Substitutions in a minibinder against a DUF2147 domain-containing protein

The starting design was a 91-residue minibinder that met its target, a DUF2147 domain-containing protein, mainly through one strand, a loop and a helix.

Starting design: MDEKDLTFKVSASRRKKGKDKFVDLKIEAFDKDGKLLGTLEGTIKKVNGEYSFELNSDPLEIKDEKAKKKVIEIIKEQMKKAKERFKEDDQ

Target: MNATVITLFLCLFTSQTKIVEPKTPANLILGKWMSTQKNLIVEVYREDNEFRAKVFWFSDKDNTSKPMASRTDWRNPDENLRKRKLLGMDILKDLQYNSESKRWEDGLIYDPVSGREWSSVAYFDDQGNLKVKGYWHFEFISKTLTFSKIGS

Modelled complex:
Amino acid sequence: MNATVITLFLCLFTSQTKIVEPKTPANLILGKWMSTQKNLIVEVYREDNEFRAKVFWFSDKDNTSKPMASRTDWRNPDENLRKRKLLGMDILKDLQYNSESKRWEDGLIYDPVSGREWSSVAYFDDQGNLKVKGYWHFEFISKTLTFSKIGS
Amino acid sequence: MDEKDLTFKVSASRRKKGKDKFVDLKIEAFDKDGKLLGTLEGTIKKVNGEYSFELNSDPLEIKDEKAKKKVIEIIKEQMKKAKERFKEDDQ
């Protein structure tokens, strides 16, 4: 009986420093947001001096025969994009924070149901919910999605 | 195509939910031969004292630029009528 196990304790302090984004007005939009209809979660993030949002989760009751992870952007007018997955796809892009209006402006929102892209702005309502407006020509001619923060 | 050659059908229906007032609109644009050029649906809302037009359909189904301009003017007119109507209801 001669099982001498030399246990090397590697003191690996894995400093997984989670980089915390500064708490600025522009950064209040960051994170995961659930639609009030409870059928869409997006993750708002920053990249290349703009704000974007990607699909984190969705429920599509119109096509319950296909798993969420296999659903694709099949209505896209560009045939080369029709095989891309809906899960993880960017649906908001180009948003820029305007400190005077306190809004994220000049963005684009993509609607995979119609295959169409719209001008967009985002802002908070009086209750702290995120409004994302896709508009046609003028902002008052629009379609608005409302989201609440997840984990707050 | 001359704007005078276009015909529009506007259907409006009022409804209320609590203190909120709505007008549901359907606007159909036709050419001089009666061919449907496109349809736009939306809802005029008064929420917190402010009026807006919520799109319920894809406005790019209206591809003719003269029809598009006229549809926008129709929306503006219907917003004005709804504002006047809702003020009368508050009396």
């Amino acid at each position: 009986m001669n099982a001498t196990v030399i246990t090397l304790f590697l003191c690996l302090f894995t400093s997984q420093t989670k980089i915390v984004e500064p708490k600025t007005p522009a950064n209040l939009i960051l994170g995961k947001w659930m639609s009030t209809q409870k059928n869409l979660i997006v993750e708002v993030y920053r990249e290349d001096n703009e704000f974007r949002a990607k699909v984190f989760w969705f429920s599509d009751k119109d096509n319950t025969s296909k798993p969420m992870a296999s659903r694709t952007d099949w209505r896209n007018p560009d045939e080369n994009l029709r095989k891309r997955k809906l899960l993880g796809m960017d649906i908001l892009k180009d948003l820029q924070y305007n400190s005077e209006s306190k809004r994220w402006e000049d963005g684009l929102i993509y609607d995979p149901v119609s295959g169409r892209e719209w001008s967009s702005v985002a802002y908070f309502d009086d209750q702290g919910n995120l409004k994302v407006k896709g508009y046609w020509h003028f902002e008052f001619i629009s379609k608005t999605l409302t989201f609440s923060k997840i984990g707050s | 195509m001359d704007e005078k050659d276009l015909t529009f059908k506007v259907s409006a229906s009022r409804r209320k939910k609590g203190k909120d007032k709505f007008v549901d609109l359907k606007i159909e644009a036709f050419d001089k031969d009666g061919k449907l050029l496109g349809t736009l649906e939306g809802t005029i809302k008064k929420v917190n004292g402010e009026y807006s037009f919520e799109l319920n359909s894809d406005p790019l189904e209206i591809k003719d630029e003269k029809a598009k301009k006229k549809v926008i003017e129709i929306i503006k007119e219907q917003m004005k009528k709804a504002k006047e109507r809702f003020k009368e209801d508050d009396q």

Below, residues numbered above 100 are the target's and all others are the binder's. On binder strand 4, F53 and L55 made backbone hydrogen bonds to the target's F140 to S142 segment. The following loop lay against R116, W118 and W136, while the helix covered W136, H137, F138, F140 and I141. Nothing was assayed: all structures and binding effects were predicted by a model.

Mutant 1. S57->A/I72->F changed a loop serine with no steady target contact and a helix isoleucine resting on W136, H137, F138 and I141. Swapped into the starting design, the pair greatly impaired predicted binding. No reliable complex emerged; the phenyl ring may have been too bulky, but it was not tested alone.

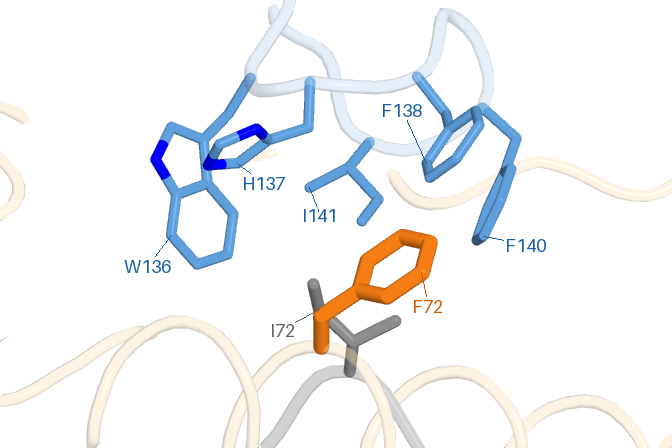
I72->F near W136, H137, F138 and I141, with the old side chain gray, the new one orange and target residues blue. Here and below, any dashes link polar atoms that lie close in one sampled model; the text goes by what most predictions agree on, which may be fewer bonds.

Mutant 2. D58->I/I75->T replaced the loop aspartate salt-bridged to R116 and a helix isoleucine touching I141. Together they hurt predicted binding. The binder could not be placed with confidence; losing either the charge pair or the nonpolar helix contact could have been responsible.

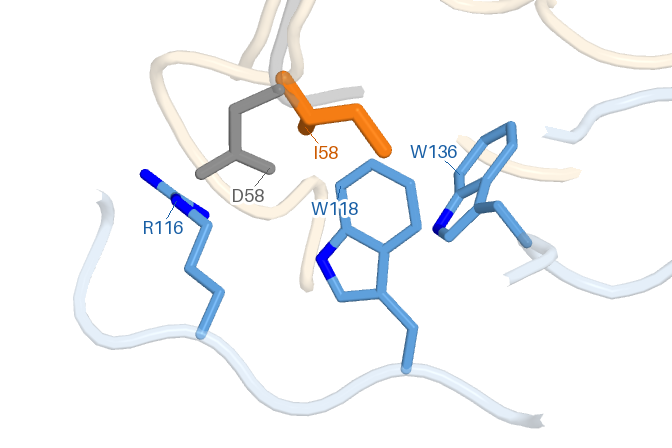
D58->I with target R116, W118 and W136.

Mutant 3. L55->V/M79->S shortened a strand residue lying on W118, I141 and S142 and a helix residue lying on F140. Owing to the pair, the modelled complex weakened. Its geometry was uncertain, though smaller side chains plausibly covered less hydrophobic surface.

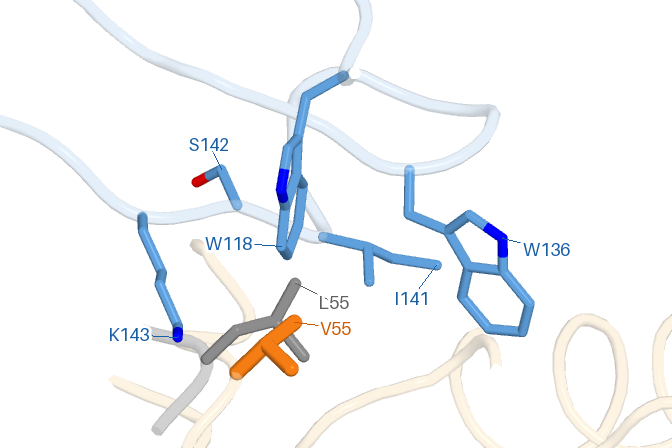
L55->V with target W118, I141 and S142.

Mutant 4. L55->A/S57->T/I75->Q altered the same strand leucine, the noncontacting loop serine and the helix isoleucine on I141. In the incumbent, still the starting design, they severely impaired predicted binding. No dependable pose remained, perhaps because two hydrophobic partners of I141 went at once.

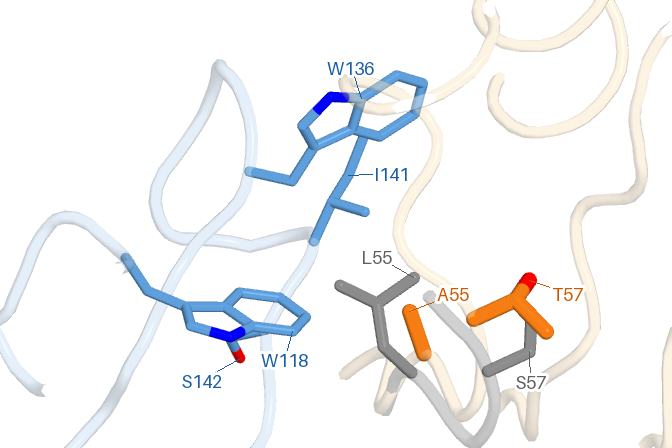
L55->A/S57->T laid onto the earlier design's pose, with target W118, W136 and I141.

Mutant 5. L55->F/K68->I enlarged the strand residue on W118, I141 and S142 and replaced a helix lysine on W136. This pair helped predicted binding and became the incumbent. F55 kept the backbone bond to S142 and traded W118 for K143, while I68 reached both W136 and H137. A nonpolar residue probably suited those rings, although neither substitution was isolated. The gain came despite loss of the D58 salt bridge.

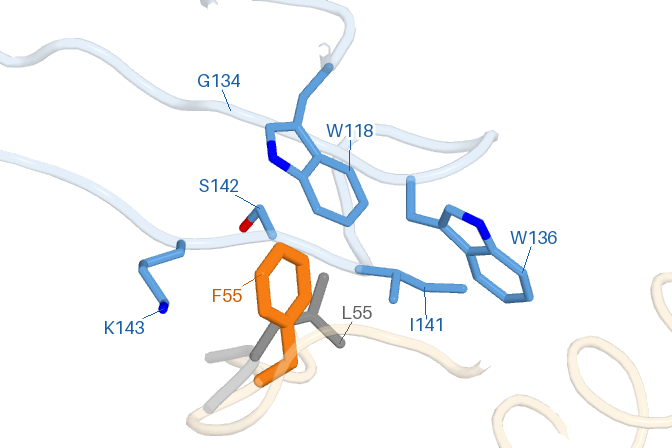
L55->F with target W118, I141, S142 and K143.

Mutant 6. L60->F replaced a loop leucine that by then only grazed R116 and W136. Owing to this substitution, the modelled complex strengthened, and F60 was kept. It packed against R116, W118 and W136, and the D58 salt bridge returned. The broad ring likely suited the flat faces of arginine and tryptophan.

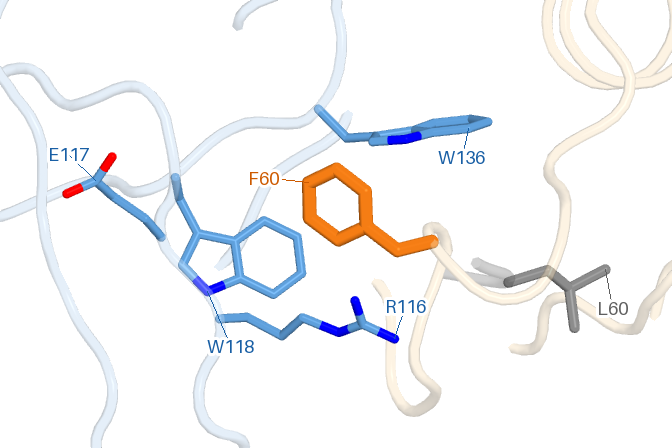
L60->F with target R116, W118 and W136.

Mutant 7. F55->I/F60->Y/I72->M changed the strand contact with W118 and I141 to K143, the new loop ring, and the helix contact with W136 to F138 and I141. Swapped into the incumbent, they impaired predicted binding. Y60 kept the same partners, but I55 lost K143 and M72 lost W136 and I141, suggesting that thinner packing was the cost.

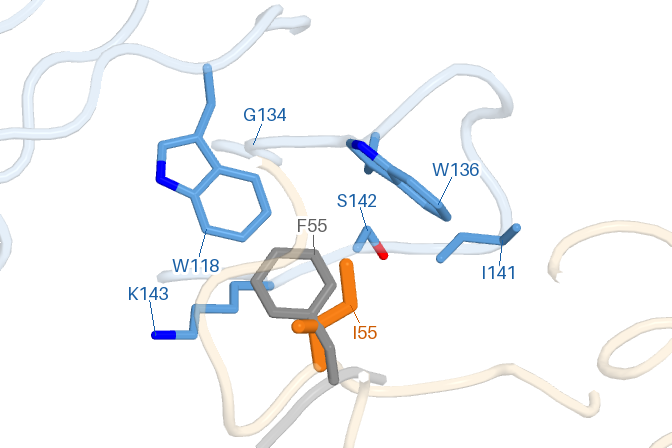
F55->I with target W118, I141 and K143.

Mutant 8. V71->L/I75->P altered helix residues touching W136 and I141, respectively. The pair badly hurt predicted binding. No trustworthy pose was found; proline, which lacks a backbone NH, may have disrupted the helix.

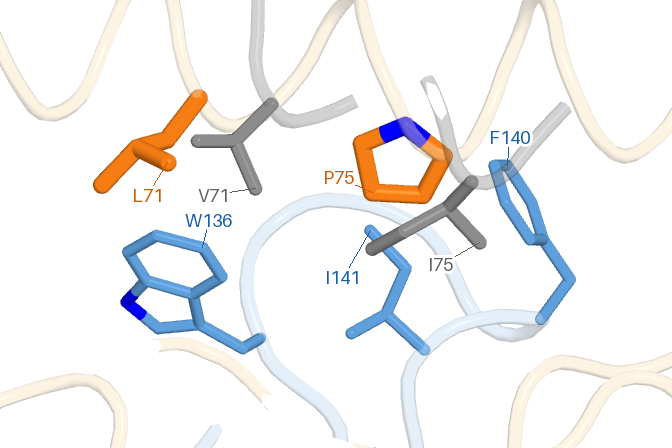
V71->L/I75->P with target W136, F140 and I141.

Mutant 9. F60->N put a small amide in place of the ring on R116, W118 and W136. With it, the modelled complex held about as before, and the incumbent stayed. N60 still touched R116 and hydrogen-bonded to W136, which may have offset the lost packing.

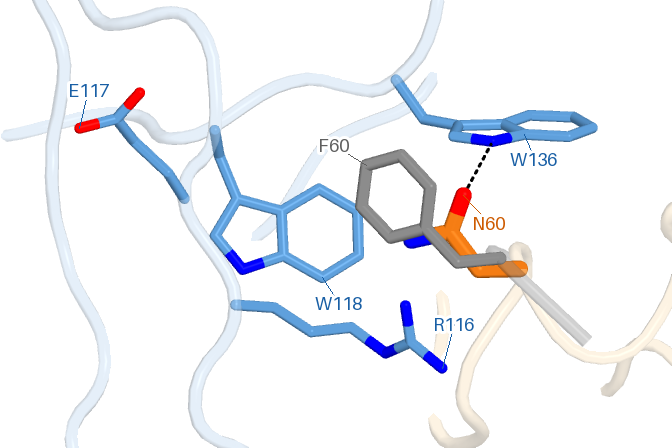
F60->N with target R116, W118 and W136.

Mutant 10. L40->M/F55->L/E61->N changed a strand 3 leucine grazing W136, the strand 4 ring on W118 and I141 to K143, and a loop glutamate without a steady partner. Placed in the incumbent, they boosted predicted binding and were carried forward. M40 settled on W136, N61 hydrogen-bonded to R116, and L55 retained the ring's partners. Either new contact could have contributed.

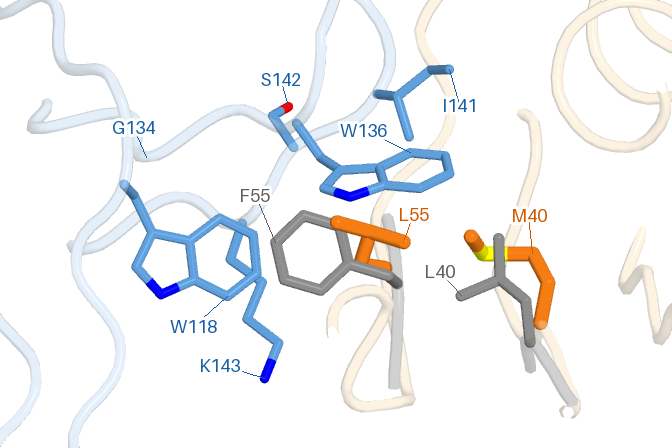
L40->M/F55->L with target W118, W136 and I141.

Mutant 11. F60->A cut the ring on R116, W118 and W136 back to a methyl group. It hurt predicted binding greatly. A60 touched only R116, and the N61 hydrogen bond disappeared. Unlike asparagine, alanine apparently offered nothing to replace the tryptophan contacts.

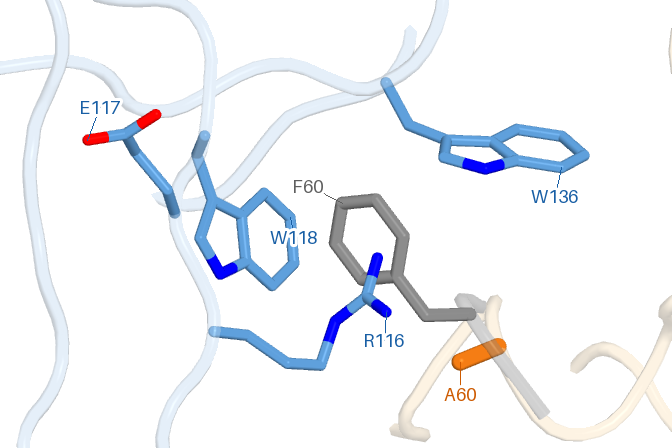
F60->A with target R116, W118 and W136.

Mutant 12. F22->V/S52->I/I62->L changed a strand 4 serine that brushed F140 and two residues without steady contacts, in strand 2 and the loop. Owing to the three, the modelled complex strengthened, giving a new incumbent. I52 packed against F140, and P59 gained a backbone bond to R116, though D58 sat near the like-charged D111. Covering F140 was the simplest explanation, but indirect effects of V22 and L62 remained possible.

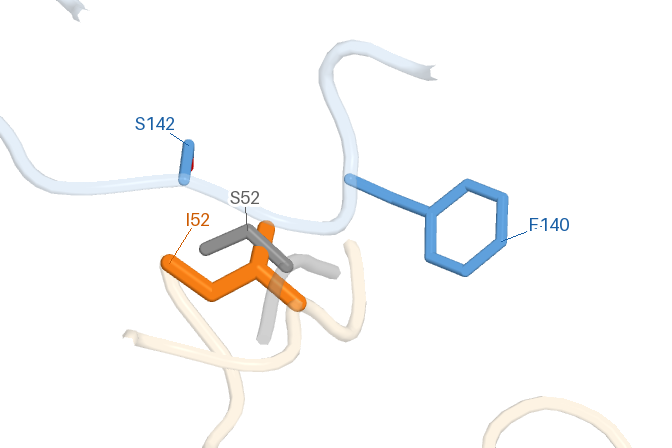
S52->I with target F140 and S142.

Mutant 13. K32->E/F86->W altered a loop residue and a helix residue, neither in regular contact with the target. Swapped into the incumbent, they left predicted binding about the same and were dropped. The new side chains also stayed off the interface, presumably explaining the result.

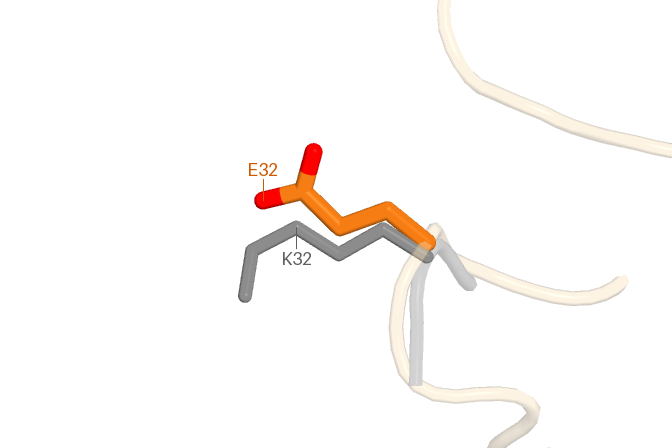
K32->E, with no target residue near enough to draw.

Mutant 14. M40->F/F53->V/I75->L changed the methionine on W136 and the strand and helix residues on I141. The set hurt predicted binding. All three positions kept their partners, F40 added I141, and V53 added packing on F140. P59 lost its hold on R116 as D58 regained its salt bridge, so the contacts gave no clear explanation.

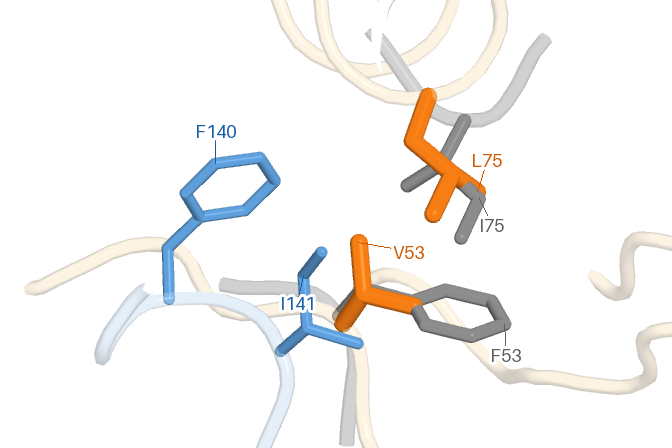
F53->V/I75->L with target F140 and I141.

Mutant 15. P59->V/F60->N/I72->M replaced the proline on R116, W118 and W136, the phenylalanine now backbone-bonded to R116, and the isoleucine on H137 and F138. Owing to these changes, the modelled complex weakened sharply and had no reliable pose. Since N60 had been tolerated earlier, suspicion fell on losing the rigid proline or the branched I72.

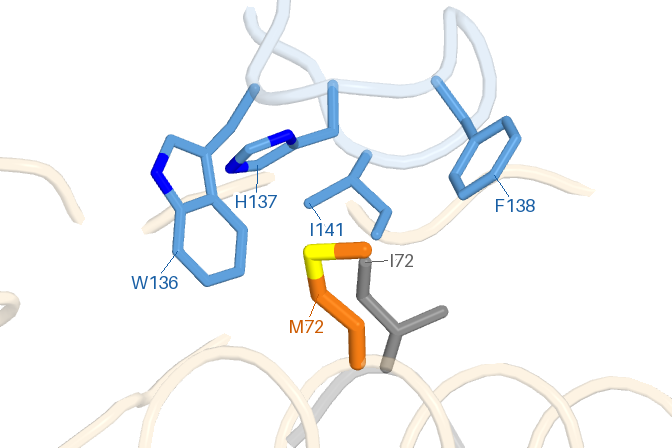
I72->M with target W136, H137 and F138.

Mutant 16. L55->E put a charge at the strand position lying on W118, I141 and S142. Swapped into the incumbent, it greatly impaired predicted binding. E55 still touched W118 and formed a salt bridge with R116, but lost I141 and the backbone bond to S142. The ion pair apparently could not repay the lost packing and strand pairing.

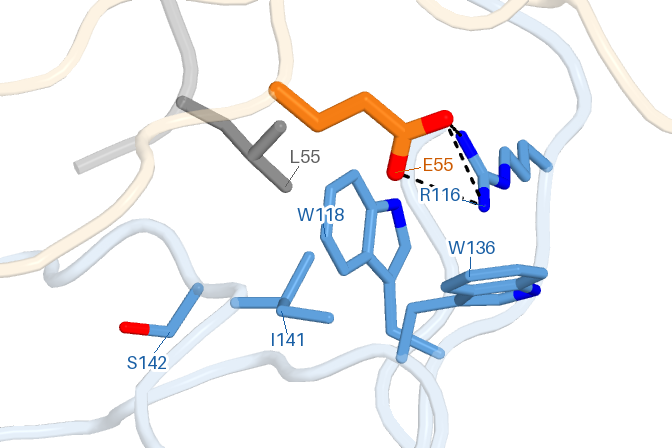
L55->E with target R116, W118, I141 and S142.

Mutant 17. I52->V/L55->I/N61->R changed the residue on F140, the leucine on W118, I141 and S142, and the asparagine against R116. The set made little difference to predicted binding and was not kept. V52 and R61 only skimmed their partners, while I55 added K143 and the D58 salt bridge returned, so gains and losses may have cancelled.

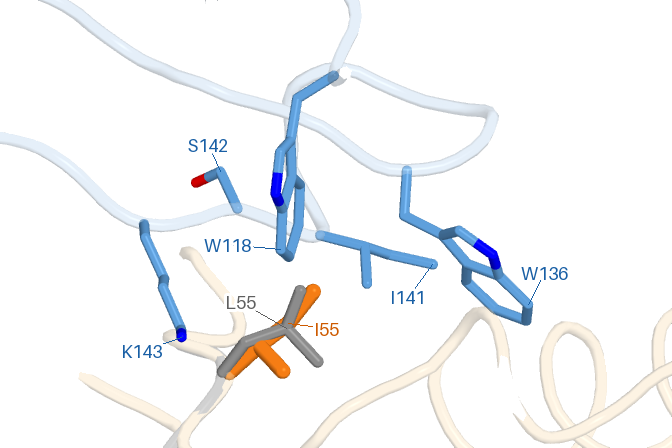
L55->I with target W118, I141 and K143.

Mutant 18. F53->L/N61->E/K69->L altered the strand ring on I141, the asparagine on R116 and a helix lysine off the interface. With these, the modelled complex held much as before, and the incumbent stayed. L53 kept its backbone bonds but lost I141, perhaps balanced by a salt bridge from E61 to R116. L69 made no lasting contact.

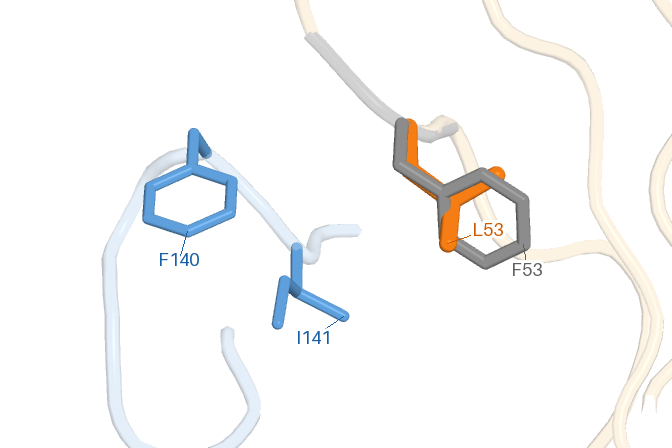
F53->L with target F140 and I141.

The best design was mutant 12, carrying F22->V/L40->M/S52->I/L60->F/E61->N/I62->L/K68->I. It was predicted to bind far better than the start, with a confidently modelled interface.

Final design: MDEKDLTFKVSASRRKKGKDKVVDLKIEAFDKDGKLLGTMEGTIKKVNGEYIFELNSDPFNLKDEKAIKKVIEIIKEQMKKAKERFKEDDQ

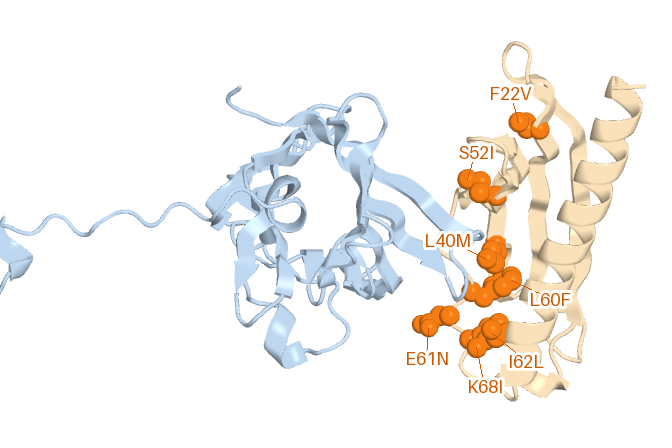
The final complex, with the target pale blue, the binder pale orange and side chains that differ from the start as orange spheres.

The predictions favored a binder that paired its backbone at positions 53 and 55 with target F140 and S142 and covered the surrounding aromatic surface with nonpolar side chains. Position 55 suited a sizeable hydrophobe, with leucine, phenylalanine and isoleucine all appearing in competitive designs. M40 and I68 on W136 and I52 on F140 accompanied gains, always alongside other substitutions. In the loop facing R116, the favored design kept P59 and had phenylalanine at 60, where asparagine also served once; the D58 salt bridge was dispensable.

The clearest things to avoid were glutamate at 55 and alanine at 60. Every mutant that replaced I72 or I75 also fared worse, so the predictions favored keeping both helix isoleucines, though neither was changed alone.